# Designing a nanobody against a DUF5659 protein

The target is a DUF5659 domain-containing protein from the Microgenomates group.

Target sequence: MEDQDKNYKTSDFCLAAYLLAKNVPLTGTDREGGNRVTFLYQSSDELSLLISEYFQMQAVIEPMAFFAAQKRLKQIIYQK

Starting nanobody, numbered sequentially: QVQLVESGGGLVQTGGSLRLSCAASGRTFLVMVIGWFRQAPGKEREFVSSIEWYEGNTFYANSVKGRFTISRDNAKNTVYLQMNSLKAEDTAVYYCAAARRLYTTYTEPSDYDYWGQGTQVTVSS

Folding the sequences together gives this model.
């Protein structure tokens, strides 16, 4: 029984760019009030591991992929 | 495997304060959230408070807002619950719990994968 289906959310741009560069797809965004974007992801053990590696300074990522992910997220934040 | 040990419970008069501690050990990189629950005799466990391990976001049950504060000490792998303005209805066994997945809410016991053995808090008038 899996499920769950609960989403993780974060407004941390750097973390979101890291996850995108690791090919973790966004499941959505939320912009209540228009002040900041919250990025949504499907919860999973794999997501938790990536987040743990990120905050423990053990993440490994290809530099151009990370740069491209940042550009992609800025497009999402400022899309018209 | 994550082990959680609560401490800091005891007997206190109404209006008093206690600070509970939840020390995590083992594979603590699995911990994404620490939550506190409490259980009075004859009742189900009820959510008290939670904190996201890395990002630090906190949440509180309405019955404790303004009186309880949850915090984390990264160097000690320990979460604290500062309980002020205690009332008789706060009497319960308090449990800490750890979730290995991140969600939008953490109010259900089924959201948590690891549990401590509990610490008694008794508030007398």
């Amino acid at each position: 029984m899996e499920d769950q289906d609960k989403n993780y959310k974060t407004s941390d741009f750097c973390l979101a760019a890291y996850l995108l560069a690791k090919n973790v797809p966004l499941t959505g965004t939320d912009r209540e009030g228009g002040n900041r974007v919250t990025f949504l992801y499907q919860s999973s053990d794999e997501l938790s591991l990536l987040i743990s590696e990120y905050f423990q300074m053990q993440a490994v990522i290809e530099p151009m992929a990370f740069f491209a992910a940042q550009k992609r997220l800025k497009q999402i934040i400022y899309q018209k | 495997q994550v082990q959680l040990v609560e401490s800091g419970g005891g007997l206190v008069q109404t209006g008093g304060s206690l600070r509970l501690s939840c020390a995590a050990s083992g594979r603590t990189f699995l911990v994404m959230v620490i939550g506190w629950f409490r259980q009075a005799p004859g009742k189900e466990r009820e959510f008290v408070s939670s904190i996201e391990w890395y990002e630090g976001n906190t949440f509180y049950a309405n019955s404790v807002k303004g009186r309880f504060t949850i915090s984390r000490d990264n160097a000690k792998n320990t979460v604290y619950l500062q309980m002020n303005s205690l009332k008789a209805e706060d009497t319960a066994v308090y449990y800490c719990a750890a979730a290995r997945r991140l969600y939008t809410t953490y109010t259900e016991p089924s959201d948590y994968d690891y549990w401590g053995q509990g610490t008694q808090v008794t508030v007398s008038s």

Every structure and binding outcome here comes from computational prediction, not measurement.

## Trial 1

Q: In the binder's CDR3, Arg101 touches target Ser44 and salt-bridges Asp45, while Leu102 rests against target Tyr8 and Ile51. CDR1's Val31 has no steady contact. What do V31I, R101L and L102F do?

A: Predicted affinity decreases, so the starting design remains the reference, the best so far. No reliable pose emerges to explain why.

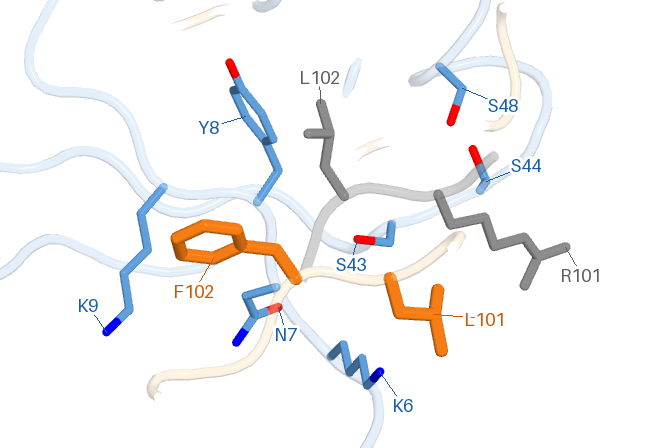
R101L and L102F are shown near target Tyr8 and Ser44, with old side chains gray, new ones orange and target residues blue. Only one of the repeated predictions is pictured each time, with dashes for its possible hydrogen bonds; the text goes by what most predictions agree on, which may be fewer bonds.

## Trial 2

Q: In CDR2, Tyr54 hydrogen-bonds to target Ser52 and Gln56, and Glu55 to target Tyr8 and Thr10. CDR1's Met32 touches target Ser48. How do M32L, Y54I and E55F fare?

A: They are computed to be unfavorable. The pose is uncertain, but neither new CDR2 side chain can make those hydrogen bonds.

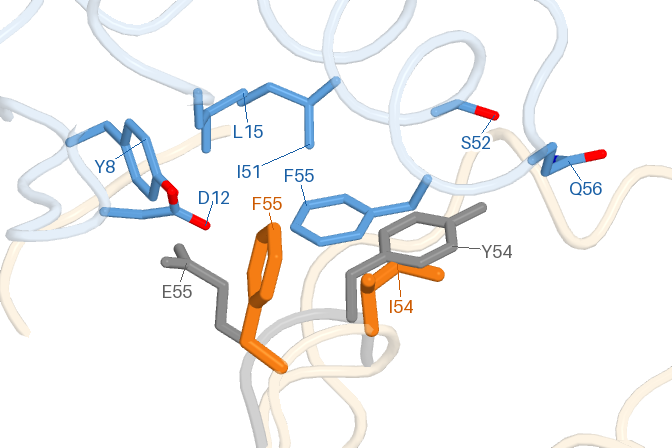
Y54I and E55F are overlaid on the reference pose near target Tyr8, Ser52 and Phe55.

## Trial 3

Q: Binder Glu52 (CDR2) and Ser110 (CDR3) lack steady contacts, while Leu102 meets target Tyr8 and Ile51. What follows from E52R, L102F and S110K?

A: Predicted affinity increases, and this becomes the reference. Arg52 lies against target Tyr8 and hydrogen-bonds to the Lys9 backbone, Phe102 keeps leucine's contacts, and Lys110 finds no partner. Binder Glu55 loses its bond to target Thr10 but escapes the like charge of Asp12. Arginine's reach and reduced repulsion may both help.

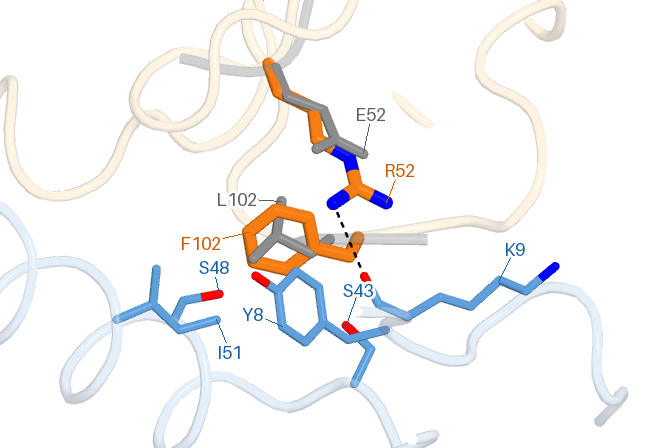
E52R and L102F appear beside target Tyr8, Lys9 and Ile51.

## Trial 4

Q: Binder Arg52 contacts target Tyr8 and Lys9, Tyr54 meets target Ser52 and Phe55, and CDR3's Tyr103 touches target Lys6. What about R52S, Y54R and Y103F?

A: The predicted effect is strongly negative. With no dependable pose, one can only suspect that serine is too short and arginine a poor substitute for the ring.

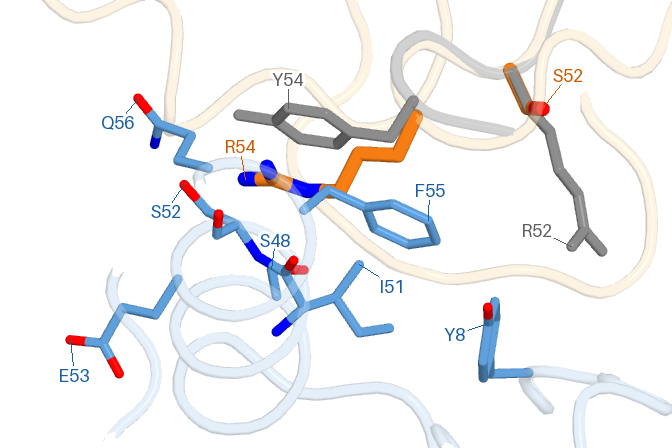
R52S and Y54R are overlaid on the reference pose near target Tyr8 and Phe55.

## Trial 5

Q: In CDR3, Arg101 pairs with target Asp45, Phe102 touches target Tyr8 and Ile51, and Asp111 has no steady partner. How do R101L, F102V and D111T compare?

A: They are predicted to be helpful and carry forward. Leu101 trades the salt bridge for packing against target Lys6, Ser43 and Ser44. Val102 loses target Ile51 but gains a backbone hydrogen bond with Asn7, and Tyr103 reaches target Asp5. Thr111 stays unengaged. A snugger loop may outweigh the lost charge pair.

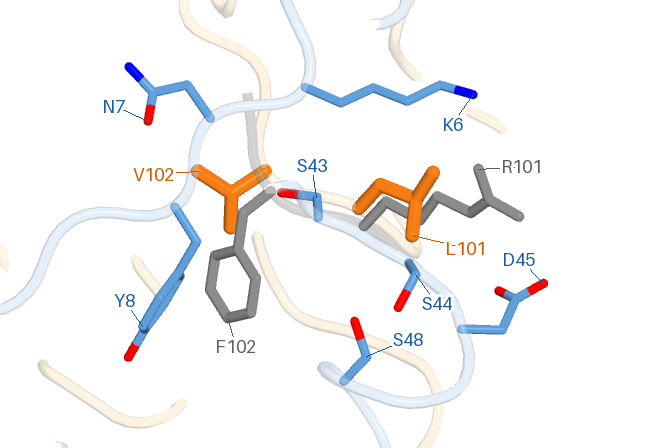
R101L and F102V sit near target Lys6, Asn7 and Asp45.

## Trial 6

Q: R52K, Y54H and Y103N alter the binder's contacts with target Tyr8, Ser52 and Lys6, respectively. Which way does the prediction move?

A: Predicted affinity decreases sharply, and the pose shifts. Lys52 disengages, His54 packs without tyrosine's hydrogen bonds, and Asn103 moves to target Asn7 and Lys9. Positive charge alone seems insufficient at binder position 52.

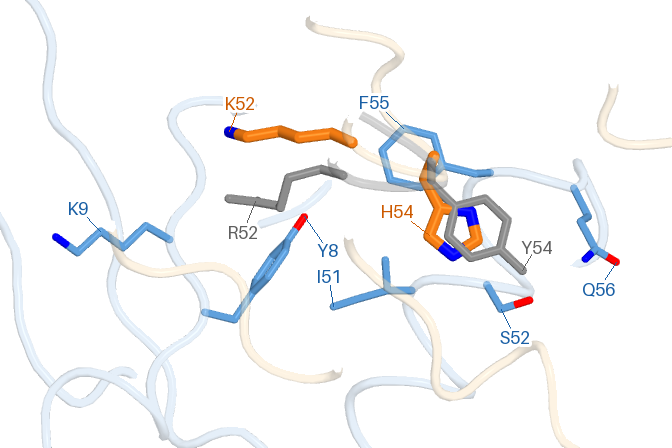
R52K and Y54H are drawn with target Tyr8, Lys9 and Ser52.

## Trial 7

Q: Binder Arg52 meets target Tyr8, Leu101 touches target Lys6, Ser43 and Ser44, and CDR3's Thr105 hydrogen-bonds to target Asp5. What do R52K, L101N and T105H bring?

A: They are computed to be very unfavorable. No clear pose results, though polar asparagine may pack less well than leucine.

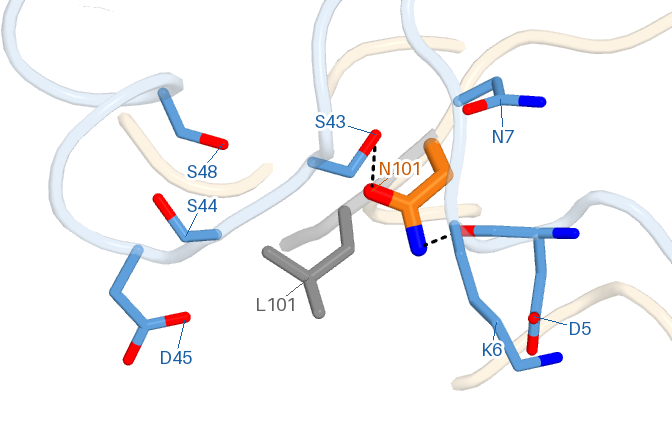
L101N is shown near target Lys6, Ser43 and Ser44.

## Trial 8

Q: Binder Tyr54 and Glu55 both lean on target Phe55, while Lys110 has no steady contact. What happens with Y54G, E55L and K110R?

A: The set is predicted to be very harmful. The binder cannot be placed reliably; removing CDR2's ring and hydrogen-bonding groups is a plausible cause.

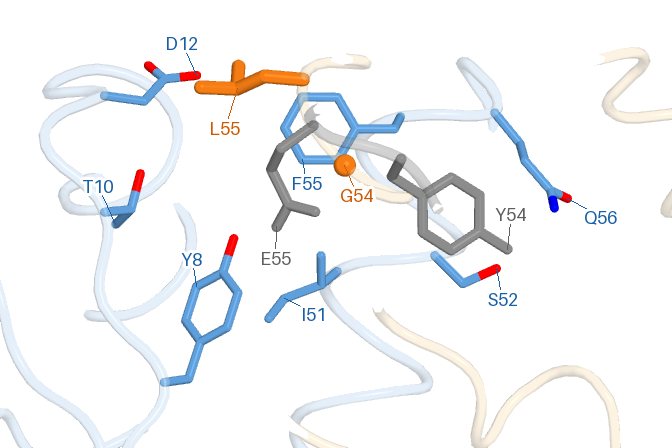
Y54G and E55L appear with target Tyr8, Ser52 and Phe55.

## Trial 9

Q: Binder Tyr54 bonds to target Ser52 and Gln56, while Tyr103 and Thr105 both touch target Asp5. How do Y54L, Y103Q and T105Y fare?

A: Predicted affinity decreases greatly, and the pose is unresolved. Losing the existing rings, or adding bulk at 105, could spoil the fit.

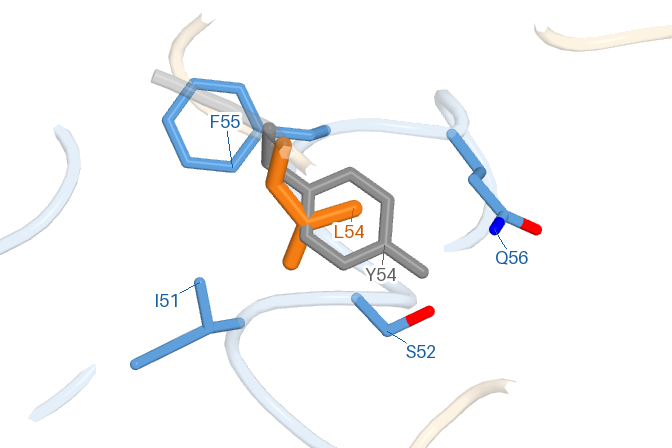
Y54L is seen beside target Ser52, Phe55 and Gln56.

## Trial 10

Q: CDR3's Arg100 salt-bridges target Asp45, binder Tyr54 bonds to target Ser52, and binder Thr111 is unengaged. What of Y54F, R100E and T111N?

A: The predicted effect is strongly negative, with no trustworthy pose. Glu100 would probably repel target Asp45, and Phe54 lacks a hydroxyl.

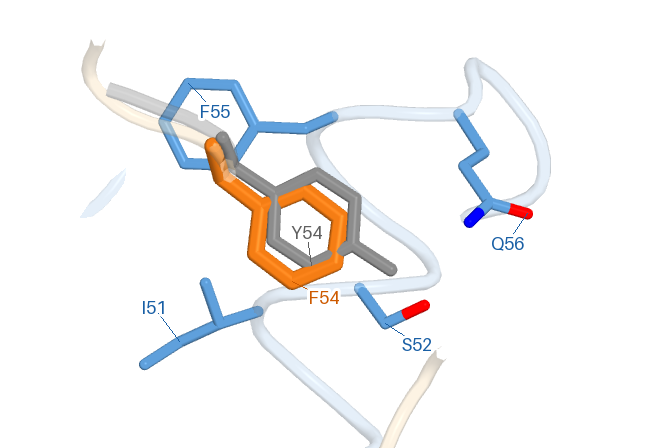
Y54F is drawn near target Ser52 and Gln56.

## Trial 11

Q: Binder Leu101 and Tyr103 both touch target Lys6, and Tyr54 bonds to target Ser52 and Gln56. What do the aromatic mutations Y54F, L101W and Y103W do?

A: They are computed to be highly unfavorable. Phe54 packs without hydrogen bonds, Trp101 keeps leucine's partners, and Trp103 loses target Asp5. Backbone bonds to target Ser48 and Asn7 disappear, suggesting that the large rings displace CDR3.

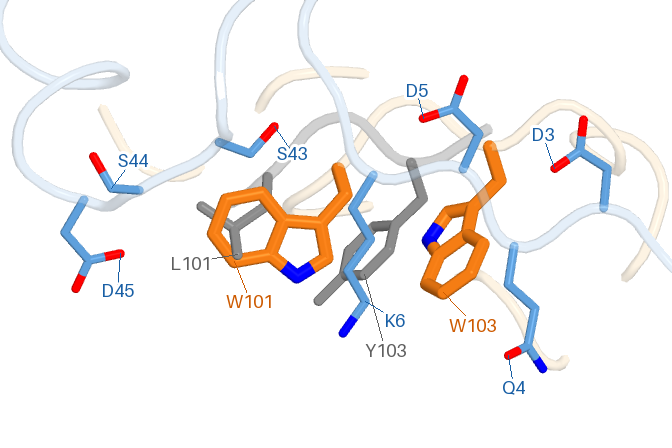
L101W and Y103W appear near target Asp5, Lys6 and Ser44.

## Trial 12

Q: Binder Tyr54 and Glu55 hydrogen-bond to target Ser52 and Tyr8, respectively, and Leu101 touches target Ser44. How do Y54H, E55D and L101I compare?

A: Predicted affinity decreases steeply. Ile101 keeps the same partners, but His54 loses the hydrogen bonds and the shorter Asp55 loses contact, which points toward CDR2.

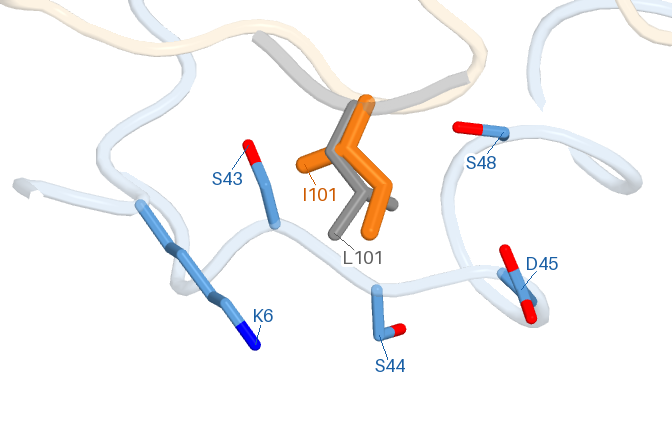
L101I sits beside target Lys6, Ser43 and Ser44.

## Trial 13

Q: Binder Val102 contacts target Asn7, Tyr8 and Ser43, while Val31 and CDR3's Tyr106 have no steady partners. What follows from V31I, V102F and Y106N?

A: Predicted affinity increases greatly, giving a new reference. Phe102 reaches hydrophobic target Ile51 but gives up the backbone bond to Asn7, which now hydrogen-bonds to binder Thr104. Leu101 trades target Ser43 for Asp45.

Fuller packing may help, yet trial 5 improved while removing this phenylalanine. Ile31 and Asn106 make no steady contact but could act indirectly.

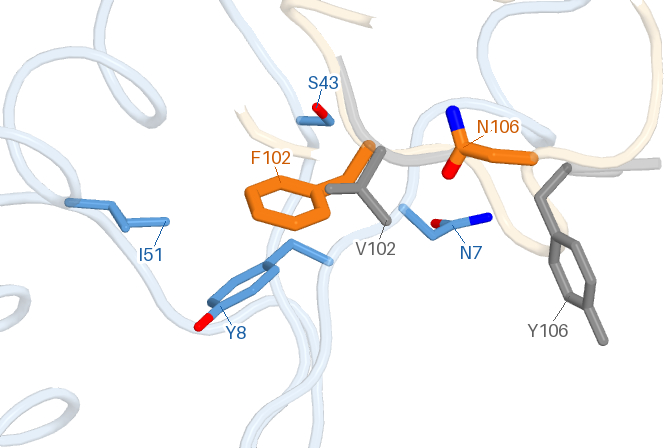
V102F and Y106N are shown with target Asn7, Tyr8 and Ile51.

## Trial 14

Q: Binder Tyr54 rests on target Phe55, Arg100 pairs with target Asp45, and Tyr103 touches target Met1, Asp5 and Lys6. What about Y54V, R100N and Y103D?

A: They are predicted to be very harmful. No convincing pose forms, perhaps because the rings and the salt bridge go together.

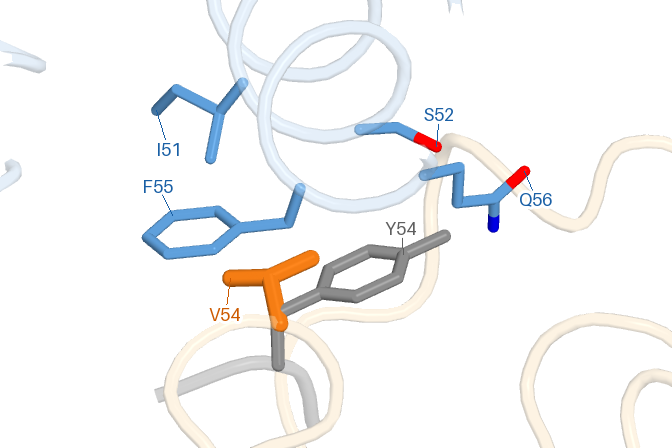
Y54V appears near target Ser52 and Phe55.

## Trial 15

Q: CDR1's Phe29 bonds through its backbone to target Ser52, binder Glu55 bonds to target Tyr8, and Lys110 now touches target Met1. What do F29H, E55D and K110E do?

A: The predicted effect is negative. His29 and Asp55 only graze the target, and Glu110 disengages. These losses apparently outweigh a backbone bond gained between Phe102 and target Asn7.

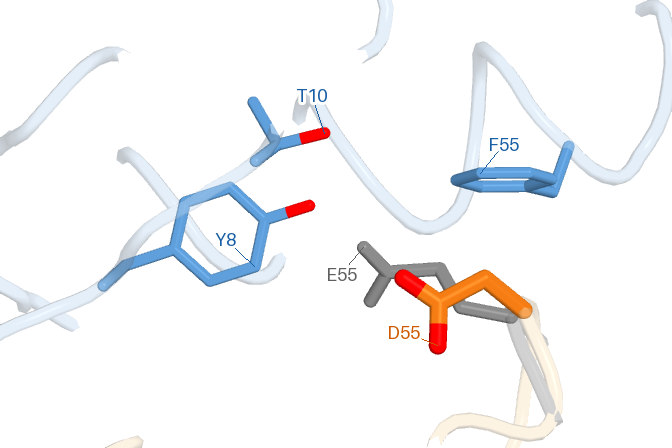
E55D is drawn with target Tyr8, Thr10 and Phe55.

## Trial 16

Q: Binder Arg52 contacts target Tyr8 and Lys9, Tyr103 lies along the target's N-terminus, and CDR3's Glu108 brushes target Met1. How do R52F, Y103M and E108R fare?

A: They are computed to be strongly unfavorable. Arg108 gains a salt bridge to target Asp5, but Phe52 disengages, Met103 loses target Met1, and Phe102 leaves target Ile51. The new charge pair seemingly cannot compensate.

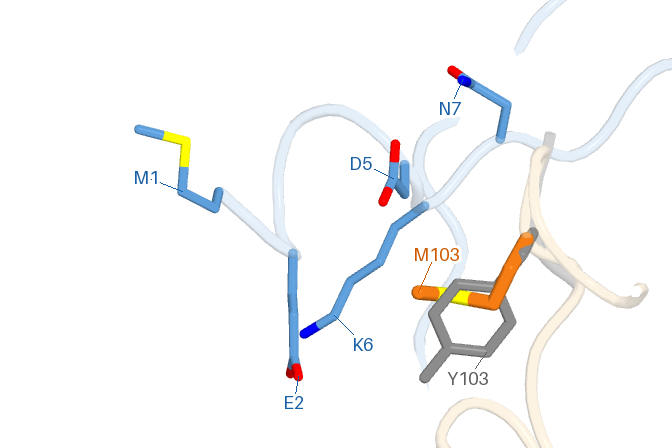
Y103M sits near target Met1, Asp5 and Lys6.

## Trial 17

Q: Binder Glu55 contacts target Tyr8 and Phe55, while Leu101 and Tyr103 both meet target Lys6. What happens with E55A, L101V and Y103N?

A: Predicted affinity decreases sharply. The pose is uncertain, but the smaller side chains may fall short of their partners.

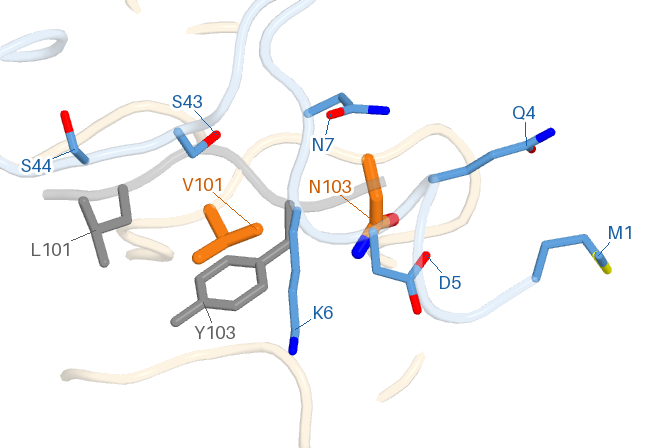
L101V and Y103N appear beside target Asp5, Lys6 and Ser44.

## What this target wants

The best design comes from trial 13 and is predicted to bind far better than the start. It carries V31I, E52R, R101L, L102F, Y106N, S110K and D111T.

Final sequence: QVQLVESGGGLVQTGGSLRLSCAASGRTFLIMVIGWFRQAPGKEREFVSSIRWYEGNTFYANSVKGRFTISRDNAKNTVYLQMNSLKAEDTAVYYCAAARLFYTTNTEPKTYDYWGQGTQVTVSS

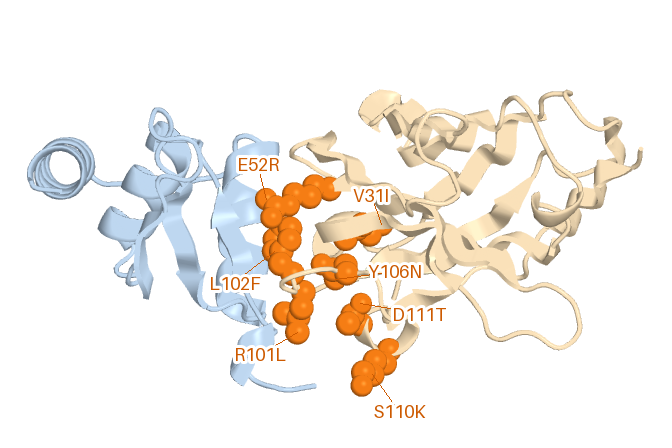
The final complex shows the target in pale blue, the binder in pale orange and the mutated side chains as orange spheres.

Mutations always came in groups, so individual preferences are inferences. In CDR2, the predictions favor side chains that both pack and hydrogen-bond: Arg52 against target Tyr8 and Lys9, Tyr54 against target Ser52 and Phe55, and Glu55, long enough to reach target Tyr8.

In CDR3, they favor a positive Arg100 opposite target Asp45, a medium-sized hydrophobic Leu101, and Tyr103 along the target's N-terminus, where Thr104 adds hydrogen bonds. Position 102 suits a hydrophobic side chain against target Tyr8, with phenylalanine also reaching Ile51. Context matters: Leu101 and Phe102 belong to the best design, yet also to the unfavorable trial 1.

The predictions argue against shortening binder Glu55 or replacing Arg52, Tyr54, Arg100 or Tyr103. Every trial that did so lowered predicted affinity, even with chemically similar substitutes.